A minibinder against the relaxosome protein MobC

The starting design is an 84-residue minibinder whose three helices lie against a mostly helical surface of MobC, a plasmid mobilization relaxosome protein from Clostridiaceae. Its middle helix supplies a long hydrophobic stripe, flanked by mixed polar and nonpolar contacts from the other two.

Target sequence: MCLSIPPKVSGEEKNVIYEKMKSANTNNMRGYLRKMATEGYIISVDMNNIKELVILLRSISNNINQIAKRTNETGNFYAEEIKELQQQYQKIWCSVEQILNQFS

Starting binder: MSELIKIGLKIAKRLKSLREEIENIEDKSIAEIIRILQDFLEALREAIEFLEEVEKIVSSPGELSEEDSKKLIKFFEEYAEILQ

Co-folded model of the target and the binder:
């Protein structure tokens, strides 16, 4: 059983709420408003940004596999490929730090 | 070499575990999300530091024996498989 007395809002305010829900990638207005009312600033974090970390890790996995293949074929390791891989991890690290800063 | 590779594989397994938690992130409480992201930051830092050591070894002429080179290739194959 839920309490379903949402505040009255203007048409312009309703549009702002929908835009914020889009940014959070949710279609559940009751859930969004409940979380916003009870948890505060954390509701503003875009969950898609967090999920994109999974995609980036898989891209790194593919690149690592290609390094292994090229090294097997050529007999050589290339430092530039290791540096590029490190830079990909650094980009992910920075993205996670930025997301975490949204919680403080 | 063997100790370095053990560290790298441990990091890969931790990143896989954290990725799996992130895939279910919408079911997590806010406190759990913060913990997961903090753990992820630390694991990523460890991965970056690990790759710095690998880069130094790869860049140093004569430091990588044929045996160690084969071990490192197998490591990259295992790492990629873990994070697949």
């Amino acid at each position: 059983m839920c309490l379903s007395i949402p505040p009255k809002v203007s048409g312009e305010e309703k549009n702002v709420i929908y835009e914020k829900m889009k940014s959070a990638n949710t279609n559940n207005m009751r859930g969004y408003l409940r979380k916003m009312a009870t948890e505060g600033y954390i509701i503003s974090v875009d969950m898609n940004n967090i999920k994109e970390l999974v995609i980036l890790l898989r891209s790194i996995s593919n690149n690592i596999n290609q390094i292994a293949k090229r090294t097997n074929e050529t007999g050589n390791f290339y430092a530039e490929e290791i540096k590029e891989l490190q830079q990909q991890y650094q980009k992910i690290w920075c993205s996670v730090e930025q997301i975490l800063n949204q919680f403080s | 070499m063997s100790e370095l590779i053990k560290i790298g594989l441990k990091i890969a397994k931790r990143l896989k575990s954290l990725r799996e938690e992130i895939e279910n992130i919408e079911d997590k409480s806010i406190a759990e999300i913060i913990r997961i992201l903090q753990d992820f930051l630390e694991a990523l830092r460890e991965a970056i530091e690990f790759l710095e050591e690998v880069e130094k070894i790869v860049s140093s002429p004569g430091e990588l024996s044929e045996e160690d080179s084969k071990k490192l290739i197998k490591f990259f194959e295992e790492y990629a498989e873990i994070l697949q």

Nothing here was assayed: all structures and effects on binding are a model's predictions. Every swap is in the binder, and each mutant is built from and compared with the incumbent, the best design so far.

1. Does Tyr79→Ala strengthen or weaken the modelled complex? This helix 3 tyrosine rests on target Ile64 and hydrogen-bonds to target Tyr89. The swap is predicted to weaken it greatly. Alanine only grazes Ile64 and cannot make the hydrogen bond, so the lost reach probably matters. Binder Glu26 also loses its salt bridge to target Lys51.

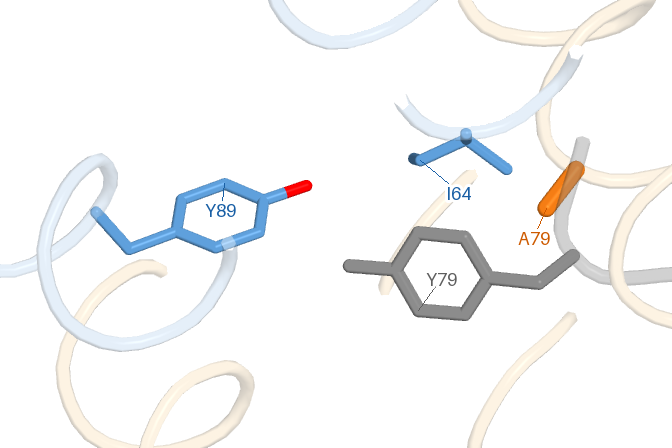
Tyr79→Ala near target Ile64 and Tyr89, with the old side chain gray, the new one orange and target residues blue. Each close-up shows one of several predicted models, with close polar atoms joined by dashes; the text counts only contacts that most of the models share.

2. Would I regret ordering Glu26→Arg, which replaces helix 1's salt-bridge partner for target Lys51? Probably, since predicted binding gets far worse. Arginine lies against target Met47 instead. Putting a positive charge beside a lysine likely turns attraction into repulsion.

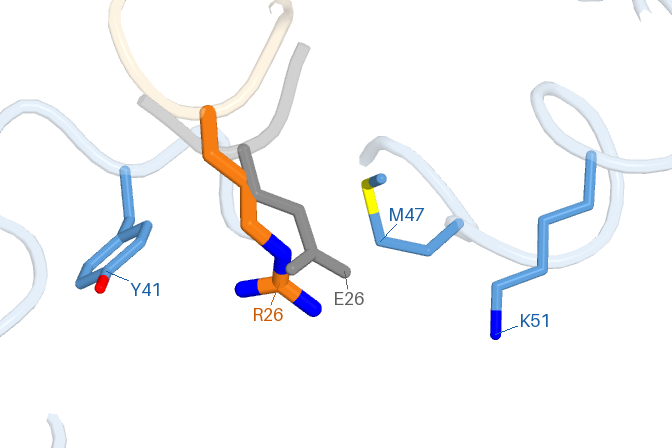
Glu26→Arg with target Tyr41, Met47 and Lys51.

3. Is Tyr79→Val predicted to bind better or worse, given that the tyrosine meets target Ile64 and Tyr89? Far worse, the model predicts. Valine keeps the Ile64 contact but has no bond to Tyr89, and helix 1 loses contacts with target Val54 and Lys51. A small hydrophobic group appears insufficient here.

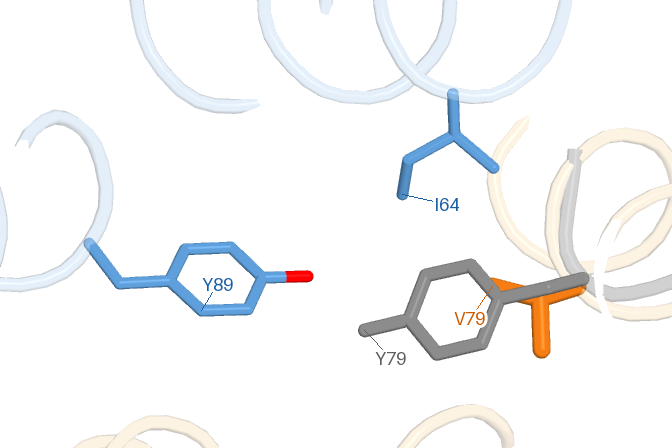
Tyr79→Val with target Ile64 and Tyr89.

4. How is a mutant combining Ile33→Leu, Gln38→Ser and Glu77→Gln predicted to bind? In helix 2, Ile33 touches target Met47 and Phe103, and Gln38 touches target Leu100; in helix 3, Glu77 hydrogen-bonds to target Asn72. It is expected to bind much more weakly. Leucine retains only Phe103, serine hardly reaches Leu100, and glutamine drops the hydrogen bond. Each site loses something, so no single swap can be blamed.

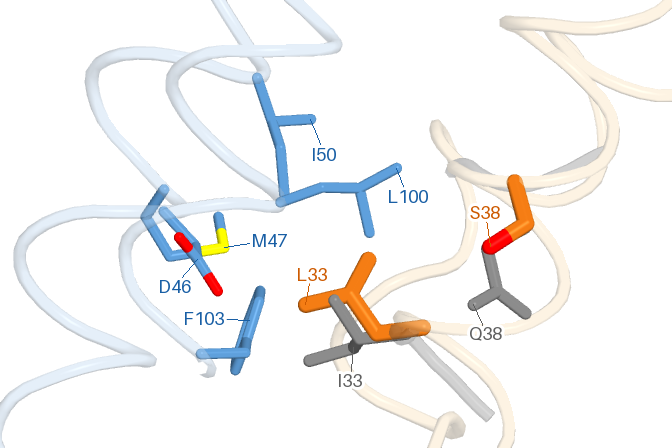
Ile33→Leu and Gln38→Ser with target Asp46, Met47, Ile50, Leu100 and Phe103.

5. Which way does computed binding move with Glu55→Tyr? This helix 2 glutamate touches target Ile82 and forms a salt bridge with target Lys83. Upward: predicted binding improves, and the mutant becomes the incumbent. Tyrosine lies against target Ala79 and Lys83, while binder Glu52 takes over the salt bridge. The design thus seems to gain aromatic packing without giving up the charge pair.

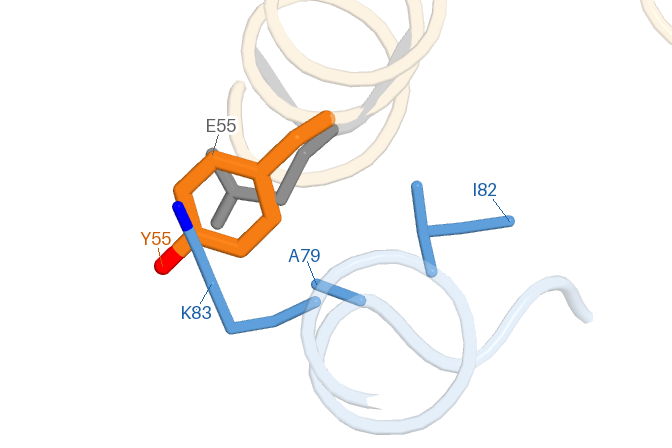
Glu55→Tyr with target Ala79, Ile82 and Lys83.

6. Does Leu72→Tyr, at a helix 3 contact with the target's loop residue Phe77, strengthen or weaken the predicted complex? It does neither in the model, so the incumbent stays. Tyrosine meets the same ring, apparently with no advantage from being aromatic. Binder Glu77 loses its hydrogen bond to target Asn72 at no evident net cost.

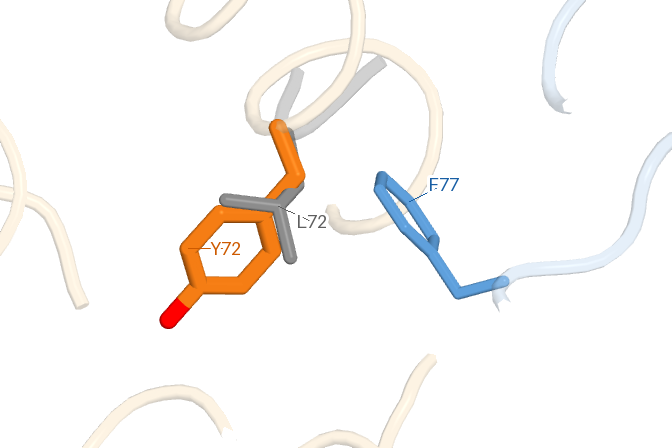
Leu72→Tyr beside target Phe77.

7. Would I regret ordering Leu64→Met, where a binder loop leans on target Phe77? Not really; predicted binding is about the same, and the swap is not kept. Methionine preserves the contact, plausibly because it offers a similar nonpolar surface.

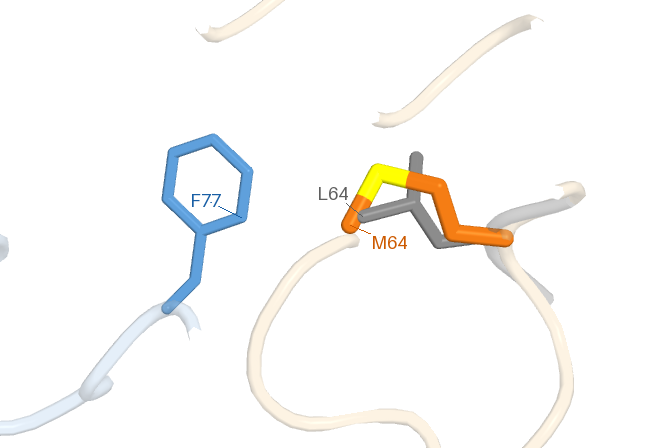
Leu64→Met beside target Phe77.

8. Is Ile48→Asn expected to bind better or worse? This helix 2 isoleucine nestles among target Gln86, Tyr89, Gln90 and Trp93, with a backbone hydrogen bond to Gln86. Worse; computed binding drops. Asparagine adds a hydrogen bond to Gln86 but leaves the other residues behind. That bond probably cannot repay the lost packing against the aromatic rings.

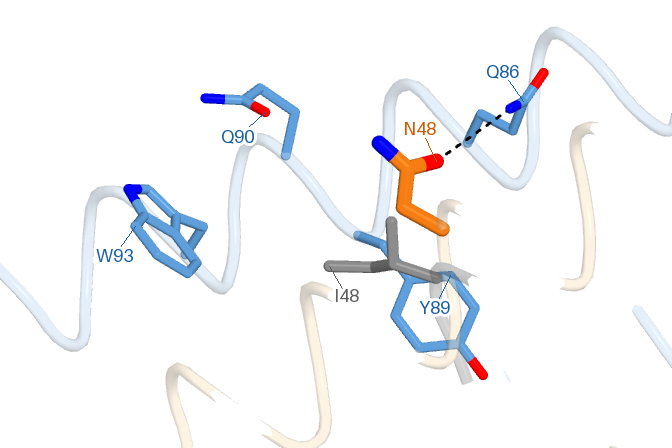
Ile48→Asn with target Gln86, Tyr89, Gln90 and Trp93.

9. How does Leu41→Ser compare with the incumbent, whose helix 2 leucine contacts target Trp93, Val96, Glu97 and Leu100? It is predicted to bind about as well, and is not adopted. Serine gives up the packing but hydrogen-bonds to Trp93 and Glu97. These polar partners may compensate for the loss.

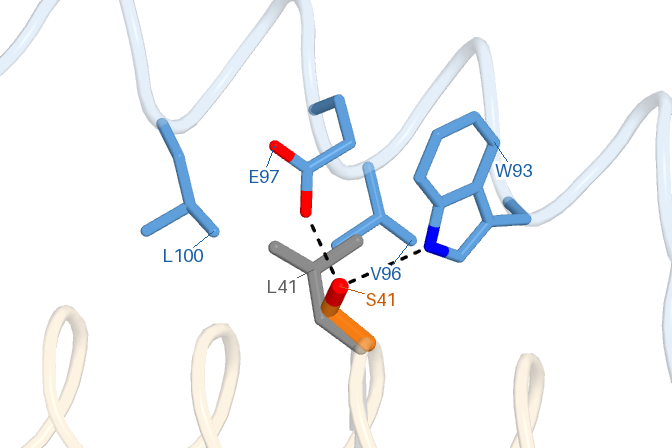
Leu41→Ser with target Trp93, Val96, Glu97 and Leu100.

10. Which way does predicted binding move with Leu64→Ile, in the loop that meets target Phe77? The model shows no real change, so leucine stays. Isoleucine makes no lasting contact with the target, suggesting that this position contributes little.

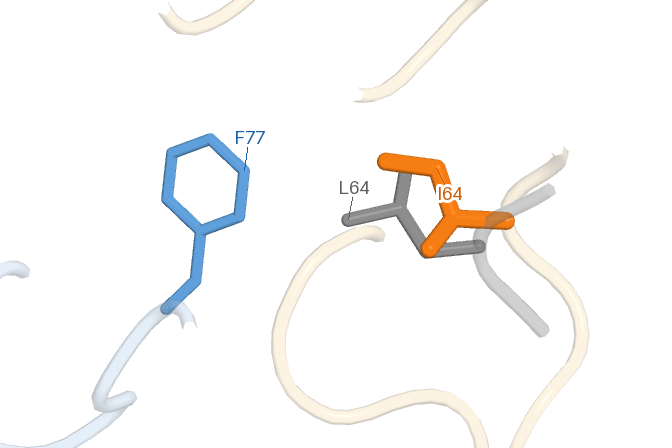
Leu64→Ile near target Phe77.

11. Does Leu72→Met strengthen or weaken the modelled complex, in place of the leucine against target Phe77? Neither is predicted, and the incumbent stands. Methionine holds the contact, as tyrosine does, so this site seems to accept various large, uncharged side chains.

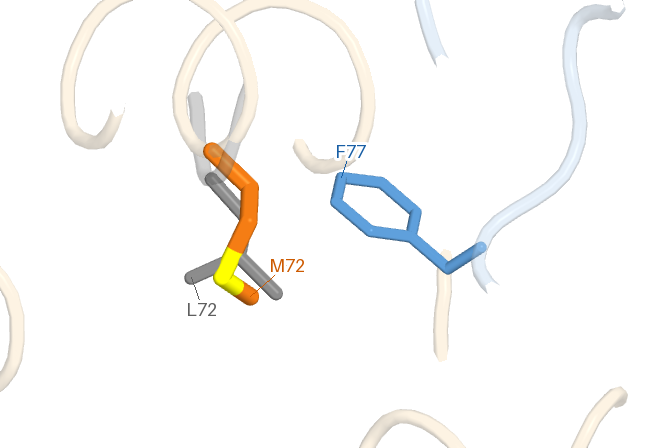
Leu72→Met beside target Phe77.

12. Would I regret ordering Ile22→Leu, at a helix 1 position touching target Ile50 and Val54? Not really; binding is expected to stay about level, and isoleucine is retained. Leucine keeps Ile50 but lets go of Val54, which may be enough nonpolar cover here.

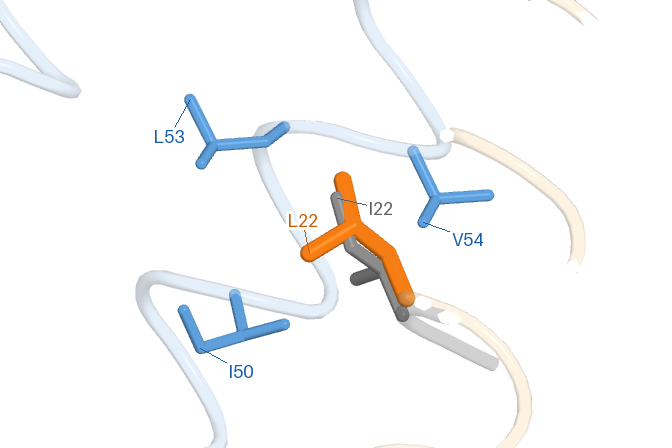
Ile22→Leu with target Ile50, Leu53 and Val54.

13. Is a mutant with Lys13→Asn, Arg19→Lys and Ser69→Lys predicted to bind better or worse? In helix 1, Lys13 has no stable target contact, while Arg19 lies on target Val54 and Leu57, near the like charge of target Arg58. Ser69, in helix 3, just brushes target Phe77. Better; predicted binding improves, and all three swaps enter the incumbent. Asn13 stays clear of the target, and Lys19 has the same neighbours as arginine. Lys69 reaches along Phe77 and hydrogen-bonds to the backbone of target Gly75. That new hold on the loop is a plausible explanation, but no mutant isolates it.

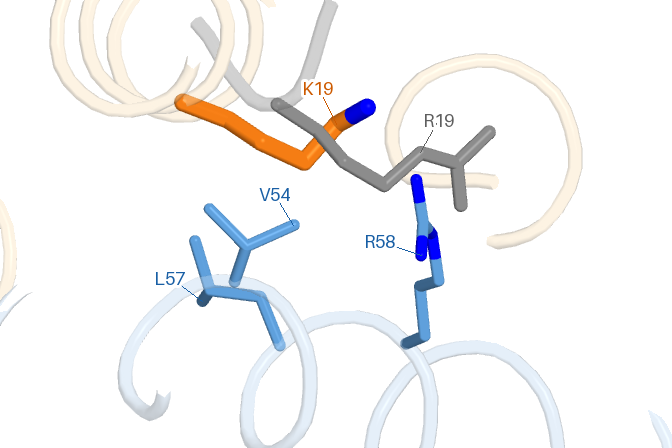
Arg19→Lys with target Val54, Leu57 and Arg58.

14. How is a mutant with Leu41→Arg, Glu52→Ile and Phe76→His expected to bind? Leu41 sits on the target patch around Trp93, Glu52 bonds with target Lys83 and Gln86, and Phe76 of helix 3 fits among target Ile64, Ile67, Phe77 and Ile82. It is predicted to fare far worse, and the model cannot place it reliably. New contacts are therefore unknown. Losing the salt bridge or making either hydrophobic site polar could contribute.

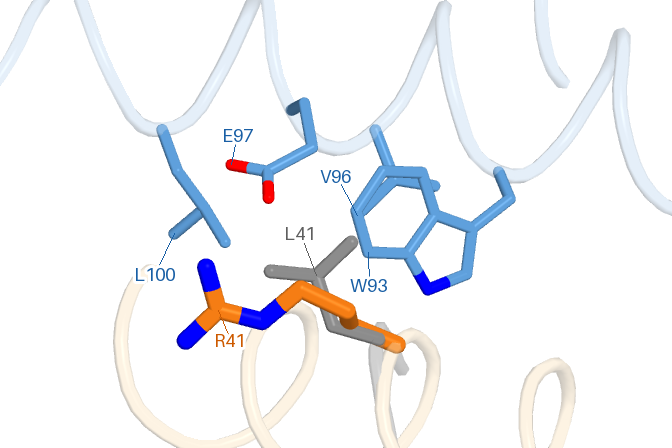
Leu41→Arg with target Trp93, Val96, Glu97 and Leu100.

15. Which way does computed binding move with Leu15→Pro, Arg45→His and Leu72→Lys? Leu15 touches target Tyr89, Arg45 skims target Trp93, and Leu72 meets target Phe77. Steeply downward in the prediction, with the binder in a different pose. Proline now lies by target Gln86, Tyr89, Gln90 and Trp93, while His45 and Lys72 find no steady partners. Proline may disrupt helix 1, though its effect cannot be separated from the others.

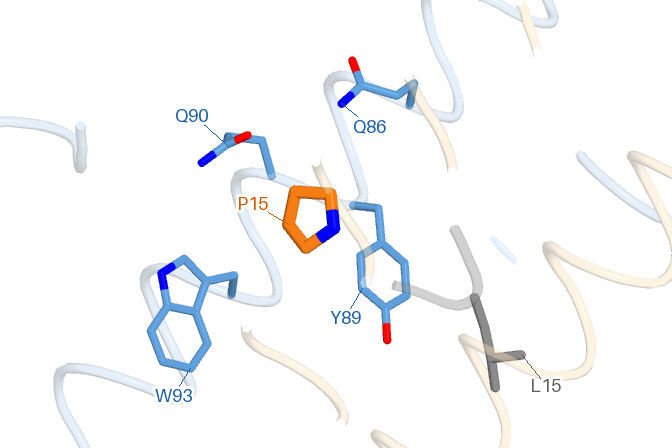
Leu15→Pro with target Gln86, Tyr89, Gln90 and Trp93, the old binder overlaid on the new pose.

16. Is Ile33→Thr expected to strengthen or weaken the complex, at the site between target Met47 and Phe103? It weakens the modelled complex. Threonine keeps only Phe103, and new polar contacts from binder Glu26 and Asp27 do not make up the difference. Leucine in the earlier triple mutant also lost Met47, so isoleucine's shape may matter as well as its hydrophobicity.

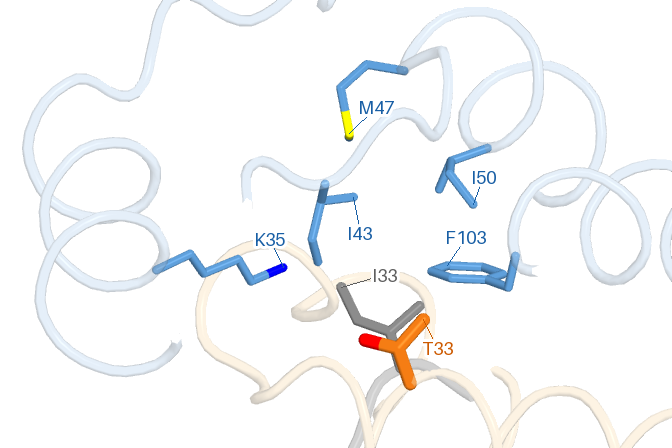
Ile33→Thr with target Lys35, Ile43, Met47, Ile50 and Phe103.

17. Would I regret ordering Ala47→Lys, Ser59→Leu and Ala80→Asn together? Ala47 faces target Tyr89, Ser59 grazes target Ala79, and Ala80 sits against target Ile64 and Asn65, its backbone bonded to target Ser61. Probably; predicted binding gets far worse. Lys47 still meets Tyr89 and Leu59 remains marginal, but Asn80 trades Ser61 and Ile64 for target Ala68. Binder Phe76 also loses target Ile64. Crowding at either former alanine is possible, but the cause is unresolved.

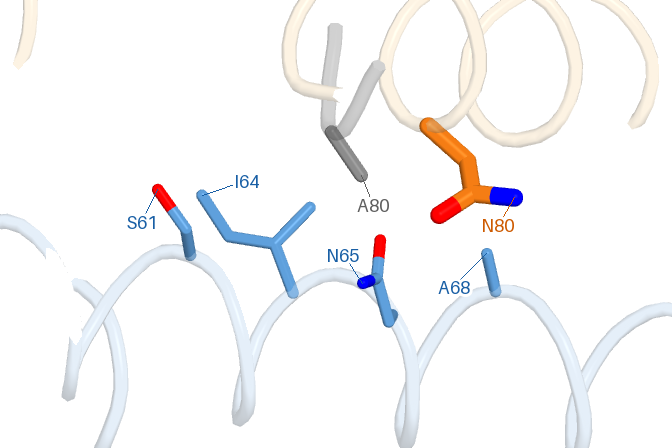
Ala80→Asn with target Ser61, Ile64, Asn65 and Ala68.

18. Is Ile73→Leu expected to bind better or worse, where helix 3 meets target Thr71, Asn72 and Phe77? Neither; it is predicted to be about the same and is not carried forward. Leucine exchanges Phe77 for target Ala68, apparently an even trade.

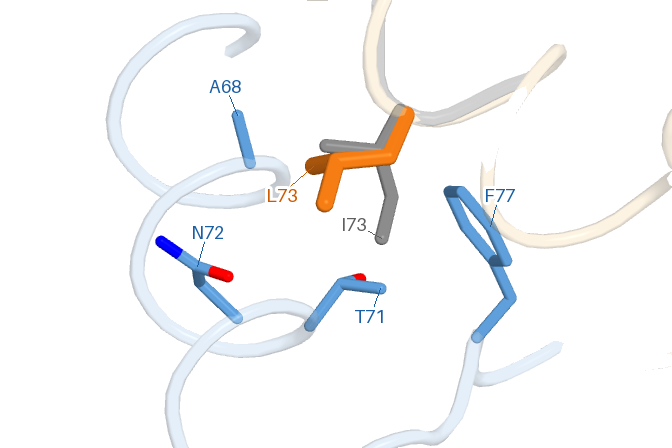
Ile73→Leu with target Ala68, Thr71, Asn72 and Phe77.

19. How does Tyr79→Leu compare with the incumbent, whose tyrosine touches target Ile64 and Tyr89 and hydrogen-bonds to the latter? It is predicted to bind more weakly. Leucine retains Ile64 alone. Like alanine and valine, it fails to engage Tyr89, suggesting that tyrosine's ring, its hydroxyl or both are important.

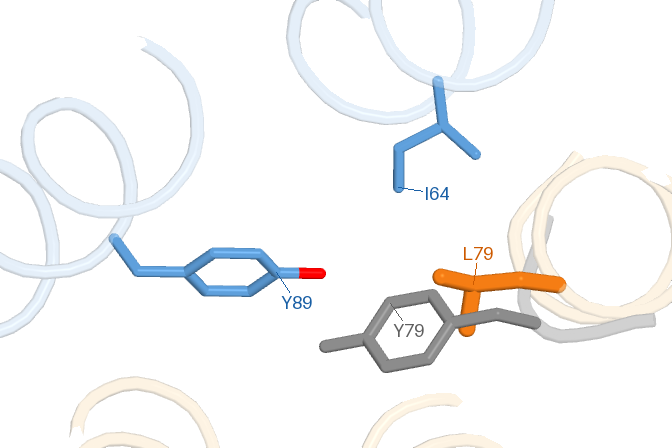
Tyr79→Leu with target Ile64 and Tyr89.

The best design overall is mutant 13, carrying Lys13→Asn, Arg19→Lys, Glu55→Tyr and Ser69→Lys. It is predicted to bind better than the starting design, with a confidently modelled interface.

Final binder: MSELIKIGLKIANRLKSLKEEIENIEDKSIAEIIRILQDFLEALREAIEFLEEVYKIVSSPGELSEEDKKKLIKFFEEYAEILQ

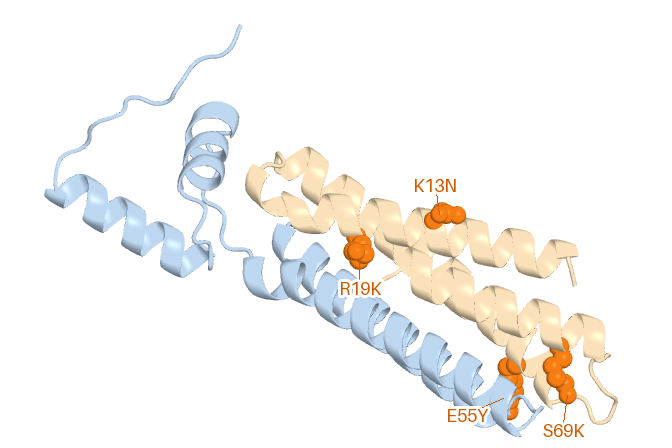
The final complex, with the target pale blue, the binder pale orange and side chains that differ from the start as orange spheres.

What does MobC want from a binder? The predictions favor a hydrophobic stripe along helix 2, with Ile33 between target Met47 and Phe103 and Ile48 beside target Tyr89. They also favor tyrosine at binder position 79, reaching target Ile64 and Tyr89, and an acid at 26 opposite target Lys51. Near target Lys83, they prefer binder Tyr55 with Glu52 supplying the salt bridge. Binder Lys69 against the target loop, and Phe76 and Ala80 against target Ile64, look worth keeping, though the evidence comes only from combined swaps.

Binder positions 22, 64, 72 and 73 tolerate the similar or uncharged replacements tried, and 41 accepts a hydrogen-bonding serine. The predictions argue against aliphatic residues at 79, a positive charge at 26, small polar side chains at 33 or 48 and, less certainly, proline within helix 1.